The target is bacterial Stage V sporulation protein S: MDLIKVSATSRTSAVAGAIAGIFRERQSVNVQAIGASAVNQAVKALALARNYLAEDGYDVVGIPEFVDVEIDGNIRTAIRITVVQR

The starting binder is an antibody Fv: VH: EVQLVESGGGVVQPGGSLRLSCVASGFTFKGNGINWVRQAPGKGLEWVAFVSSRNNLEYYAESVRGRFTISRDDSKNTVFLQMDSLRPEDTAIYYCAKKRRREGGYPEDLVFAHWGQGTLVTVSS VL: QSALTQPASVSGSPGQSITISCTGTTSDVLSLEVVSWYQQHPGKAPKAIIFDASKRPSGISNRFSGSKFGNTASLTISGLQAEDEADYYCAALGPIVKTLFGGGTKVTVL

Modelled complex:
Amino acid sequence: MDLIKVSATSRTSAVAGAIAGIFRERQSVNVQAIGASAVNQAVKALALARNYLAEDGYDVVGIPEFVDVEIDGNIRTAIRITVVQR
Amino acid sequence: EVQLVESGGGVVQPGGSLRLSCVASGFTFKGNGINWVRQAPGKGLEWVAFVSSRNNLEYYAESVRGRFTISRDDSKNTVFLQMDSLRPEDTAIYYCAKKRRREGGYPEDLVFAHWGQGTLVTVSS
Amino acid sequence: QSALTQPASVSGSPGQSITISCTGTTSDVLSLEVVSWYQQHPGKAPKAIIFDASKRPSGISNRFSGSKFGNTASLTISGLQAEDEADYYCAALGPIVKTLFGGGTKVTVL
């Protein structure tokens, strides 16, 4: 499943376009963020992507989960949001 | 060249019905959602309804929900707005409008880049 | 009762610059990153002049510029000309495909 990593400095409209583009091709996508600011950007991007995908007739939702990821040899806790059609 | 042409406006009494049509050309109709936007005389723009490019998802402004029905016929490149239980405050020029879109996983343009010239609906006793 | 507040009117003399503000007033305004601006002359359909807060569609004069700061977007018209006399609307994204329009600003060229 494709994974989009979001940072605190990510532009929400750019992330939303990537979510929509991948979803149109594969009907699923994961969005992942570490830390409060990055999670805020990810959730805002998903809110915008719902508008993009409604143009195509998709009604999507995000399902958040905690996941552990390895970054530079260290385990970090991320939020991963799975985007699926409702 | 993208063109949107509205028709079906007219004068009706309160409680009456009208059906507007928007005929589209110059783009792949099936790949695009279409909006209705209205403008009451001397007033601003108000988004009314949207129908998606597939699965025919329909969205409405609260002011018209339950009274208006948007639909599309892809074989005729046409979007319809069925307006029932019309009220004097529904008096407006009704535009169909299309957003510009980019394909793939890239940012979308959420701007109404294409508008028809509108059709006038007057609801009065 | 627009979710986006614009001044009712703005005026200027030929050659001056004017600025029209557009302020989000409710939680319905999802993002000003995708604010668009429309120009409407009497009897005509609206025409998009700014999208994504600051970008111009092809064919739009660079006298039109857009910006945003906080919950306010701005349209600036520099080198004001008689043909700029029109109504101007901002628009932003609201909940689920809903487009929120400002109340409009009448620009008068003195």

The site centres on a target helix carrying Leu48, Asn51, Tyr52, Ala54, Glu55 and Asp56, together with the following loop and nearby Ser13 and Arg24. VH covers the acidic end of the helix, while VL lies against Leu48 and Asn51. Numbering is sequential along each chain, and residues without a VH or VL label belong to the target. Every structure and outcome here is a model's prediction, with no binding measured.

The starting design is the first incumbent. What does VH p.Leu110Met do in CDR-H3?

Result: Computed binding stays about level, and the incumbent stands. Methionine rests against Tyr52 as leucine does, suggesting that either hydrophobic side chain can cover the ring. Nearby, VL Leu93 loses its contact with Leu48.

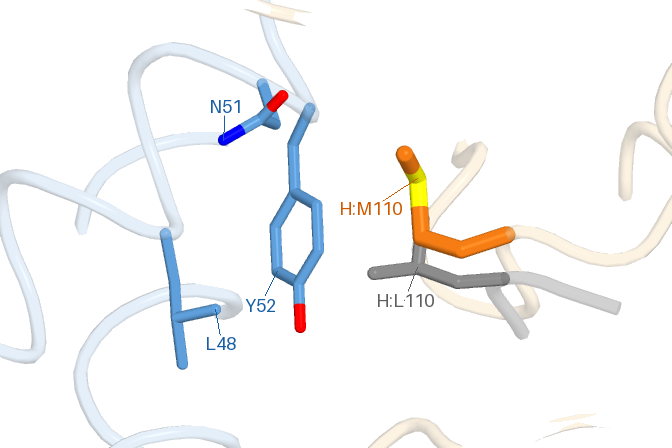
VH p.Leu110Met, with the old side chain gray, the new one orange, and target Leu48, Asn51 and Tyr52 blue. These views use one predicted model apiece and draw its polar contacts as dashes; the text follows the consensus of the predictions, so the two can differ.

How does a mutant with VH p.Gly33Arg in CDR-H1 and VH p.Arg54His in CDR-H2 fare?

Result: It is predicted to bind far worse and is dropped. In the incumbent, VH Gly33 grazes Glu55, while VH Arg54 lies against Asp56 and hydrogen-bonds to Tyr58. The mutant cannot be placed reliably, so crowding at the former glycine and loss of the arginine's contacts both remain possible causes.

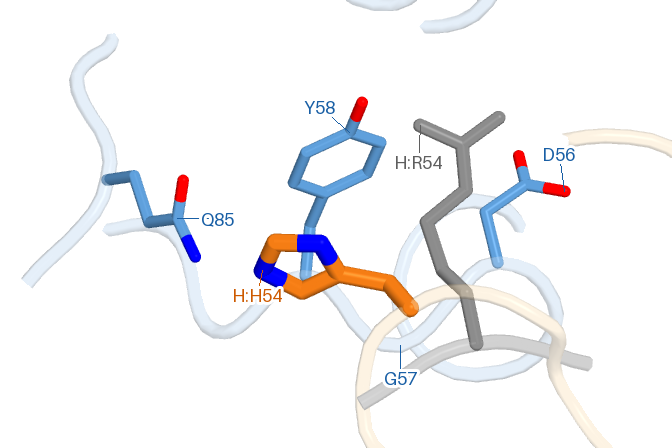
VH p.Arg54His with target Asp56, Gly57, Tyr58 and Gln85.

What follows from VL p.Pro95Ser in CDR-L3?

Result: The change is computed to be neutral and is not kept. Both residues only brush Asn51, so the proline ring seems to contribute little here.

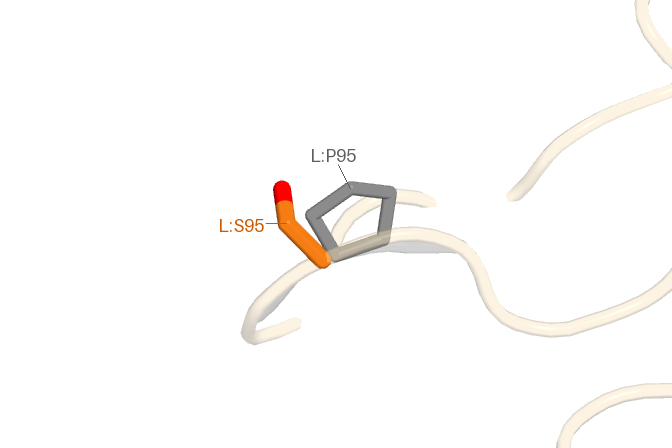
VL p.Pro95Ser, with no target residue near enough to draw.

What happens when VH p.Ser53Pro in CDR-H2 accompanies VL p.Val97Asn in CDR-L3?

Result: Computed binding goes up, and this mutant becomes the incumbent. VH Pro53 exchanges serine's hydrogen bonds to the Glu55 backbone for packing against Glu55 and Asp56, and VH Arg54 loses its bond to Tyr58. VL Asn97 retains valine's backbone bond to Asn51 and contact with Ala54, while also nestling against Asn51 and bonding to its backbone. The closer fit may outweigh the lost bonds, though neither change can be credited alone.

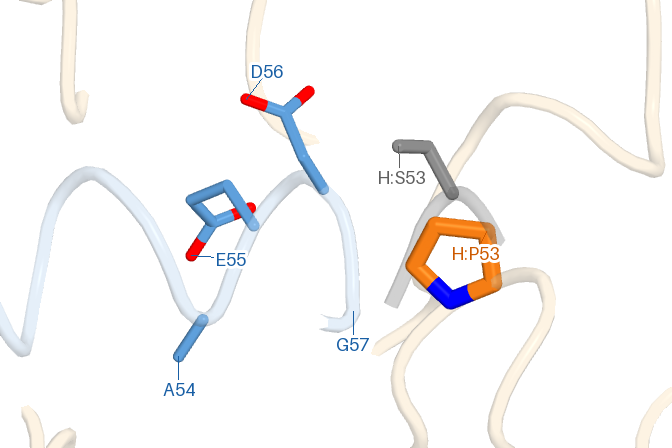
VH p.Ser53Pro with target Ala54, Glu55, Asp56 and Gly57.

What is the effect of VH p.Glu108Val in CDR-H3?

Result: The change is predicted to stabilize the complex and is carried forward. Glutamate forms a salt bridge with Arg24 and touches Tyr52, but also sits near the negative Asp56. Valine instead leans on Glu55. Elsewhere, VH Leu57 reaches Tyr58 and VL Asn97 gains a hydrogen bond to Asn51. Removing a negative charge beside this acidic patch is plausibly worth more than the salt bridge.

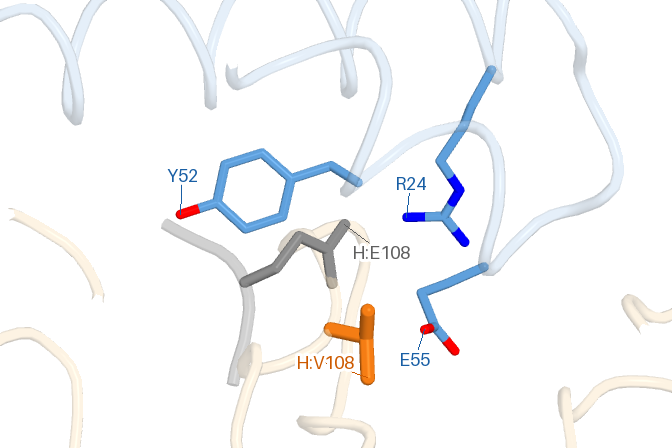
VH p.Glu108Val with target Arg24, Tyr52 and Glu55.

How do VH p.Gly33Tyr in CDR-H1 and VH p.Val108Ile in CDR-H3 perform together?

Result: Computed binding goes down sharply, and neither is kept. Both original residues lie by Glu55, and both replacements are larger, tyrosine especially. Crowding is a reasonable guess, but the mutant has no dependable bound structure to confirm it.

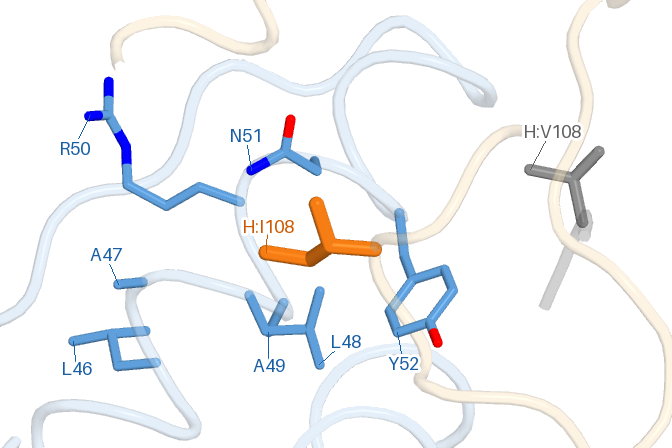
VH p.Val108Ile, laid onto the earlier design's pose, with target Leu46 through Tyr52.

What comes of VH p.Gly33Ser in CDR-H1 with VL p.Leu93Val in CDR-L3?

Result: The mutant is predicted to bind about as well as the incumbent, which stays. VH Ser33 hydrogen-bonds to Glu55, and VL Val93 keeps leucine's contact with Asn51, while VL Asn97 loses a hydrogen bond to Asn51. A small polar side chain apparently fits beside Glu55, and the gain and loss may cancel.

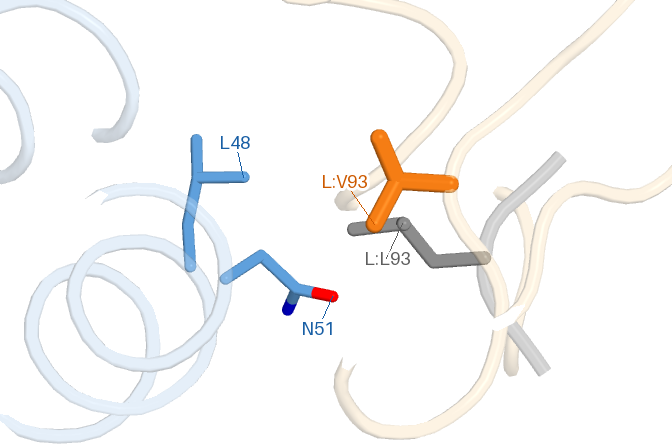
VL p.Leu93Val with target Leu48 and Asn51.

How does the complex respond to VH p.Leu110Arg in CDR-H3 and VL p.Glu33Arg in CDR-L1?

Result: The pair is computed to be strongly unfavorable and is discarded. One arginine replaces the hydrophobic cover on Tyr52, and the other replaces a hydrogen-bond acceptor for the Ser13 backbone. Arginine seems ill suited to either job, but without a trustworthy placement the cause is unresolved.

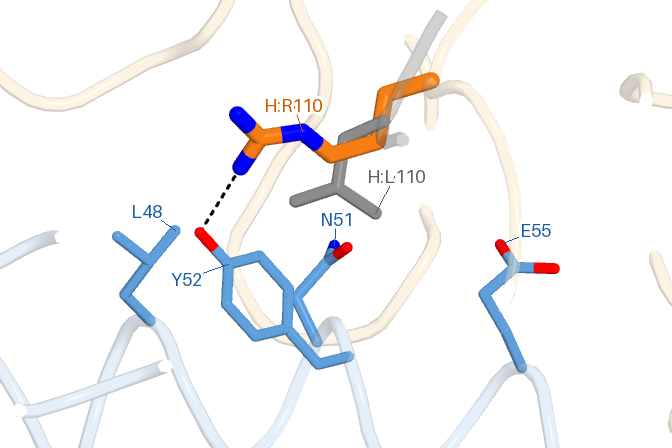
VH p.Leu110Arg with target Leu48, Asn51, Tyr52 and Glu55.

What does VH p.Gly33Asp do on its own in CDR-H1?

Result: This mutant is a far poorer predicted binder and is set aside. No reliable bound arrangement emerges. Aspartate adds both volume and negative charge where glycine just reaches Glu55, so crowding, perhaps aggravated by repulsion, is a likely explanation.

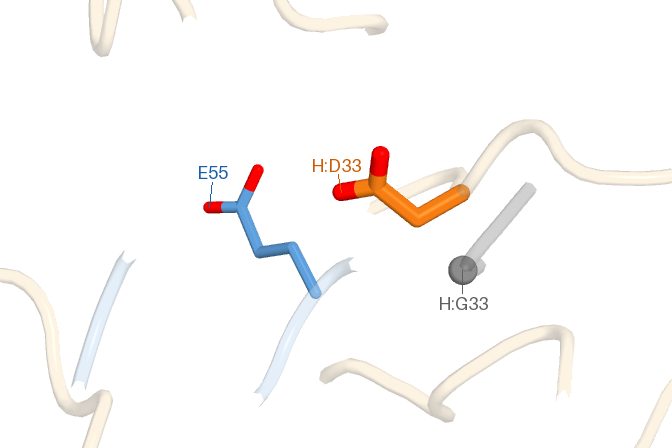
VH p.Gly33Asp with target Glu55.

What happens with VH p.Tyr59Lys in CDR-H2 and VL p.Leu30Tyr in CDR-L1?

Result: Computed binding hardly moves, and the incumbent remains. VH Lys59 gives up tyrosine's faint contacts with Ala54 and Asp59, while VL Tyr30 meets Lys44 where leucine meets Ala47. The hydrogen bond to the Gly57 backbone passes from VH Asn55 to VH Asn56, and VH Leu57 shifts from Gly57 and Tyr58 to Ala54. These edges of the interface seem to allow comparable arrangements.

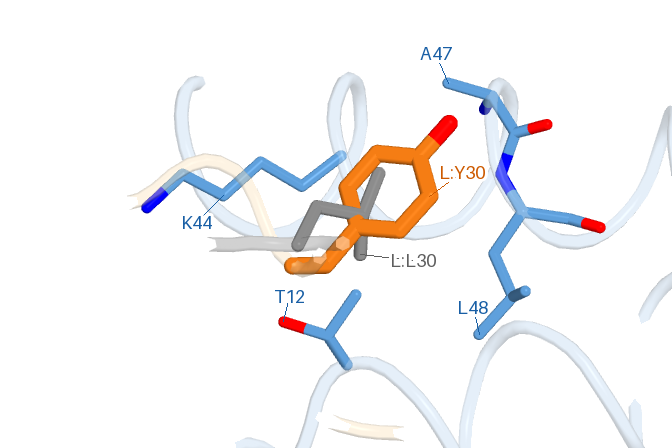
VL p.Leu30Tyr with target Thr12, Lys44, Ala47 and Leu48.

How does a mutant combining VL p.Leu32Met in CDR-L1 and VL p.Leu93Pro in CDR-L3 compare?

Result: It is predicted to bind better and takes over as incumbent. VL Pro93 sits against Leu48, whereas leucine sits against Asn51. VH Pro107 gains contacts with Ala20 and Gly21, although VL Asn97 loosens its hold on Asn51. Neither residue at VL position 32 touches the target consistently. That makes proline the more obvious contributor, but an indirect effect of methionine cannot be excluded.

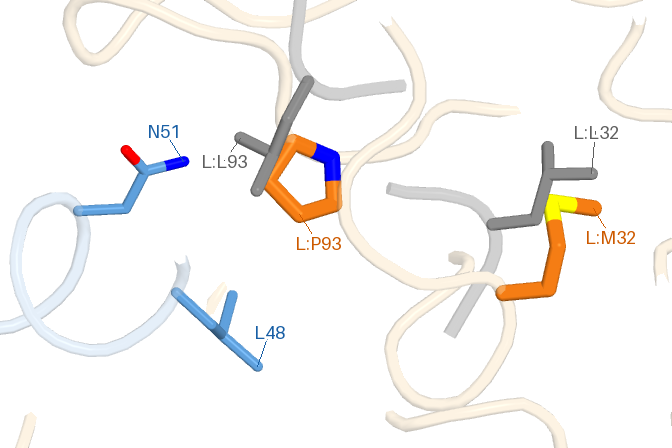
VL p.Leu93Pro and VL p.Leu32Met with target Leu48 and Asn51.

What is the consequence of VH p.Phe50Asn in CDR-H2?

Result: The change is predicted to destabilize the complex and is rejected. The phenylalanine ring covers Ala54 and Glu55, whereas the smaller, polar asparagine scarcely reaches Glu55. VH Pro53 also loses contact with Gly57. This end of the helix appears to favor a broad nonpolar partner.

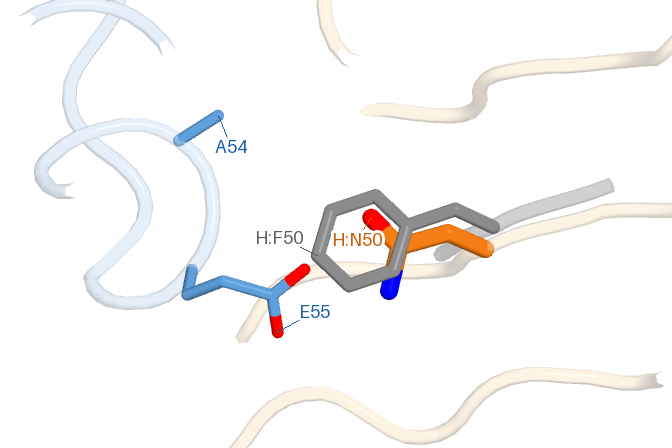
VH p.Phe50Asn with target Ala54 and Glu55.

What do VH p.Gly33Asp in CDR-H1 and VH p.Gly105Val in CDR-H3 do to the present incumbent?

Result: Computed binding goes down, so both are left behind. VH Asp33 presses against Glu55, bringing like charges together. VH Val105 loses glycine's backbone hydrogen bond to Arg24, and VH Pro107 leaves Gly21. A new bond from VH Ser52 to the Ala54 backbone and contact between VH Tyr106 and Arg24 apparently do not compensate. Either change could be responsible.

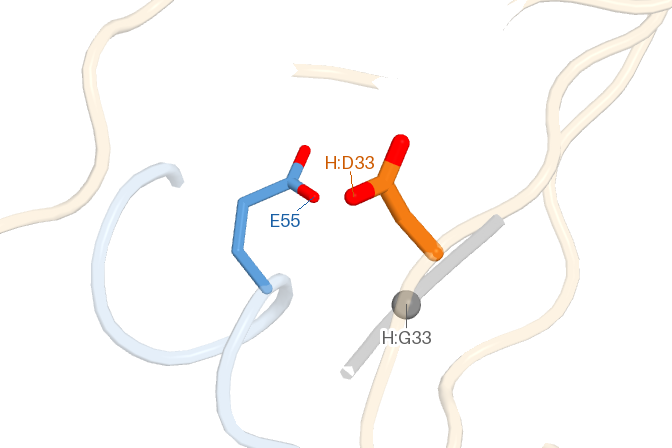
VH p.Gly33Asp beside target Glu55.

How does VL p.Gly94Ser in CDR-L3 fare?

Result: The mutant is a comparable predicted binder and is not adopted. Serine, like glycine, only skims Asn51. VL Pro93 gains contact with Asn51 as VH Pro107 loses Gly21, which may be an even trade.

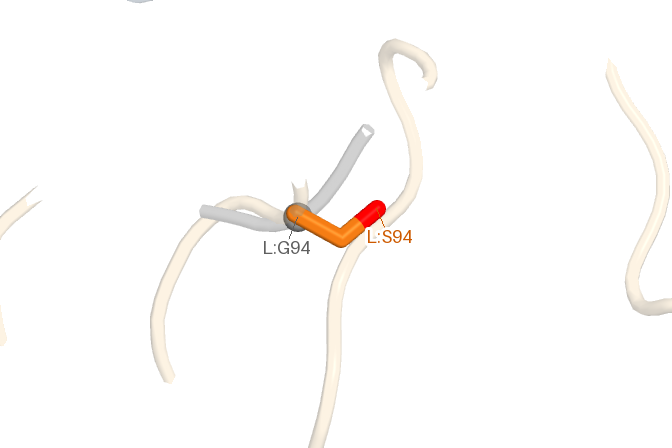
VL p.Gly94Ser, with no target residue close enough to show.

What follows from VH p.Gly31Leu and VH p.Gly33Leu, both in CDR-H1?

Result: The pair is computed to be unfavorable, and the incumbent holds. VH Leu31 stays as marginal to Glu55 as glycine, but VH Leu33 settles against Glu55 while VH Phe50 loses that contact. In CDR-H3, VH Gly105 loses its bond to Arg24 and VH Pro107 leaves Ala20, as VH Tyr106 moves onto Ala20, Gly21 and Arg24. The added bulk seems to displace useful neighbours.

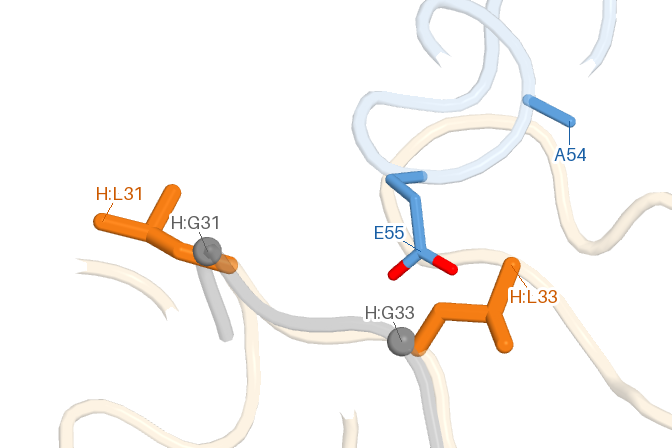
VH p.Gly33Leu and VH p.Gly31Leu with target Ala54 and Glu55.

What does VH p.Arg54Lys do in CDR-H2?

Result: Predicted binding is essentially unchanged, and arginine is retained. Lysine keeps the positive charge but loses the hydrogen bond to the Asp56 backbone, only grazing Asp56 and Tyr58. That bond therefore looks dispensable.

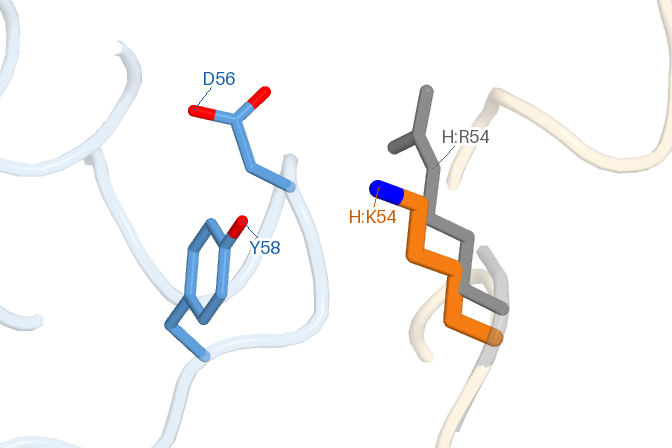
VH p.Arg54Lys with target Asp56 and Tyr58.

How does VL p.Val34Pro in CDR-L1 affect the complex?

Result: The mutant is predicted to bind worse and is dropped. Both residues touch Leu48, so the local contact does not explain the decline. Farther away, VH Pro53 loses Gly57, VH Gly105 its bond to Arg24, and VH Pro107 its contact with Ala20, while VH Tyr106 gains Gly21 and Arg24. Proline's constrained backbone may alter how the loops sit together.

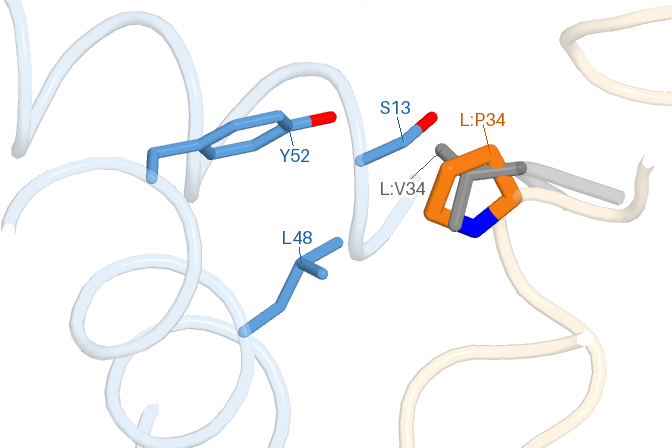
VL p.Val34Pro with target Ser13, Leu48 and Tyr52.

What happens with VH p.Gly33Lys in CDR-H1?

Result: Computed binding goes down steeply, and glycine stays. Lysine could in principle pair with Glu55, yet the mutant finds no convincing placement. Since mutants with positive, negative, aromatic and aliphatic residues here all fare poorly, and only the one with serine holds level, limited room is a better explanation than charge.

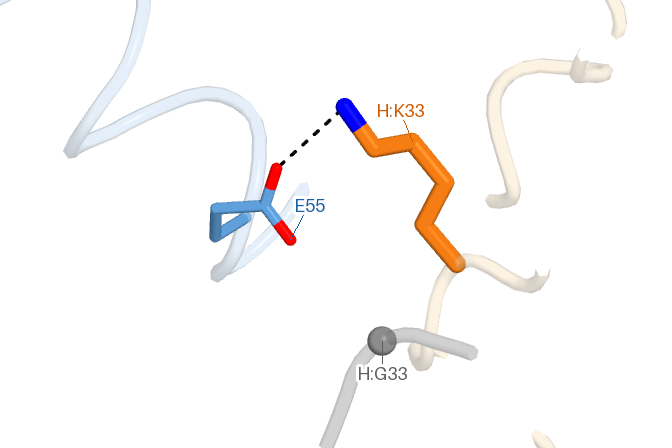
VH p.Gly33Lys with target Glu55.

The best design overall carries VH p.Ser53Pro, VH p.Glu108Val, VL p.Leu32Met, VL p.Leu93Pro and VL p.Val97Asn. It is a far better predicted binder than the start, although its modelled interface is only moderately certain.

Its sequence is: VH: EVQLVESGGGVVQPGGSLRLSCVASGFTFKGNGINWVRQAPGKGLEWVAFVSPRNNLEYYAESVRGRFTISRDDSKNTVFLQMDSLRPEDTAIYYCAKKRRREGGYPVDLVFAHWGQGTLVTVSS VL: QSALTQPASVSGSPGQSITISCTGTTSDVLSMEVVSWYQQHPGKAPKAIIFDASKRPSGISNRFSGSKFGNTASLTISGLQAEDEADYYCAAPGPINKTLFGGGTKVTVL

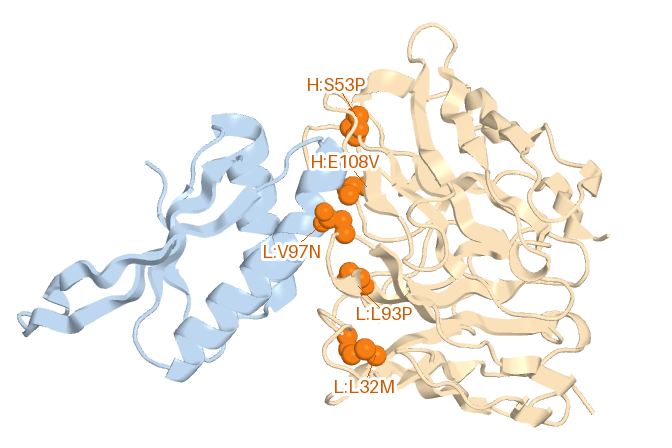
The whole final complex, with the target pale blue, the binder pale orange, and side chains that differ from the start as orange spheres.

The predictions favor nonpolar packing around Ala54, Glu55 and Asp56, supplied by an aromatic ring at VH Phe50 and compact residues at VH Pro53 and VH Val108. Positive partners complete this patch, with VH Lys99 pairing with Glu55 and VH Arg101 with Asp56, though neither is varied here. VH Asn55 and VH Leu57 hold the adjoining loop.

Along the helix, the favored design has leucine at VH position 110 against Tyr52, where methionine also serves, and small hydrophobic VL Val34 and VL Pro93 against Leu48. Polar VL Asn97 and VL Glu33 hydrogen-bond to Asn51 and Ser13, respectively. In CDR-H3, the VH Gly105 backbone bonds to Arg24, and VH Pro107 covers Gly17, Ala20 and Gly21.

The predictions argue against anything larger than serine at VH position 33, glutamate at VH position 108, a small polar replacement for VH Phe50, proline at VL position 34, and arginines placed together at VH position 110 and VL position 33.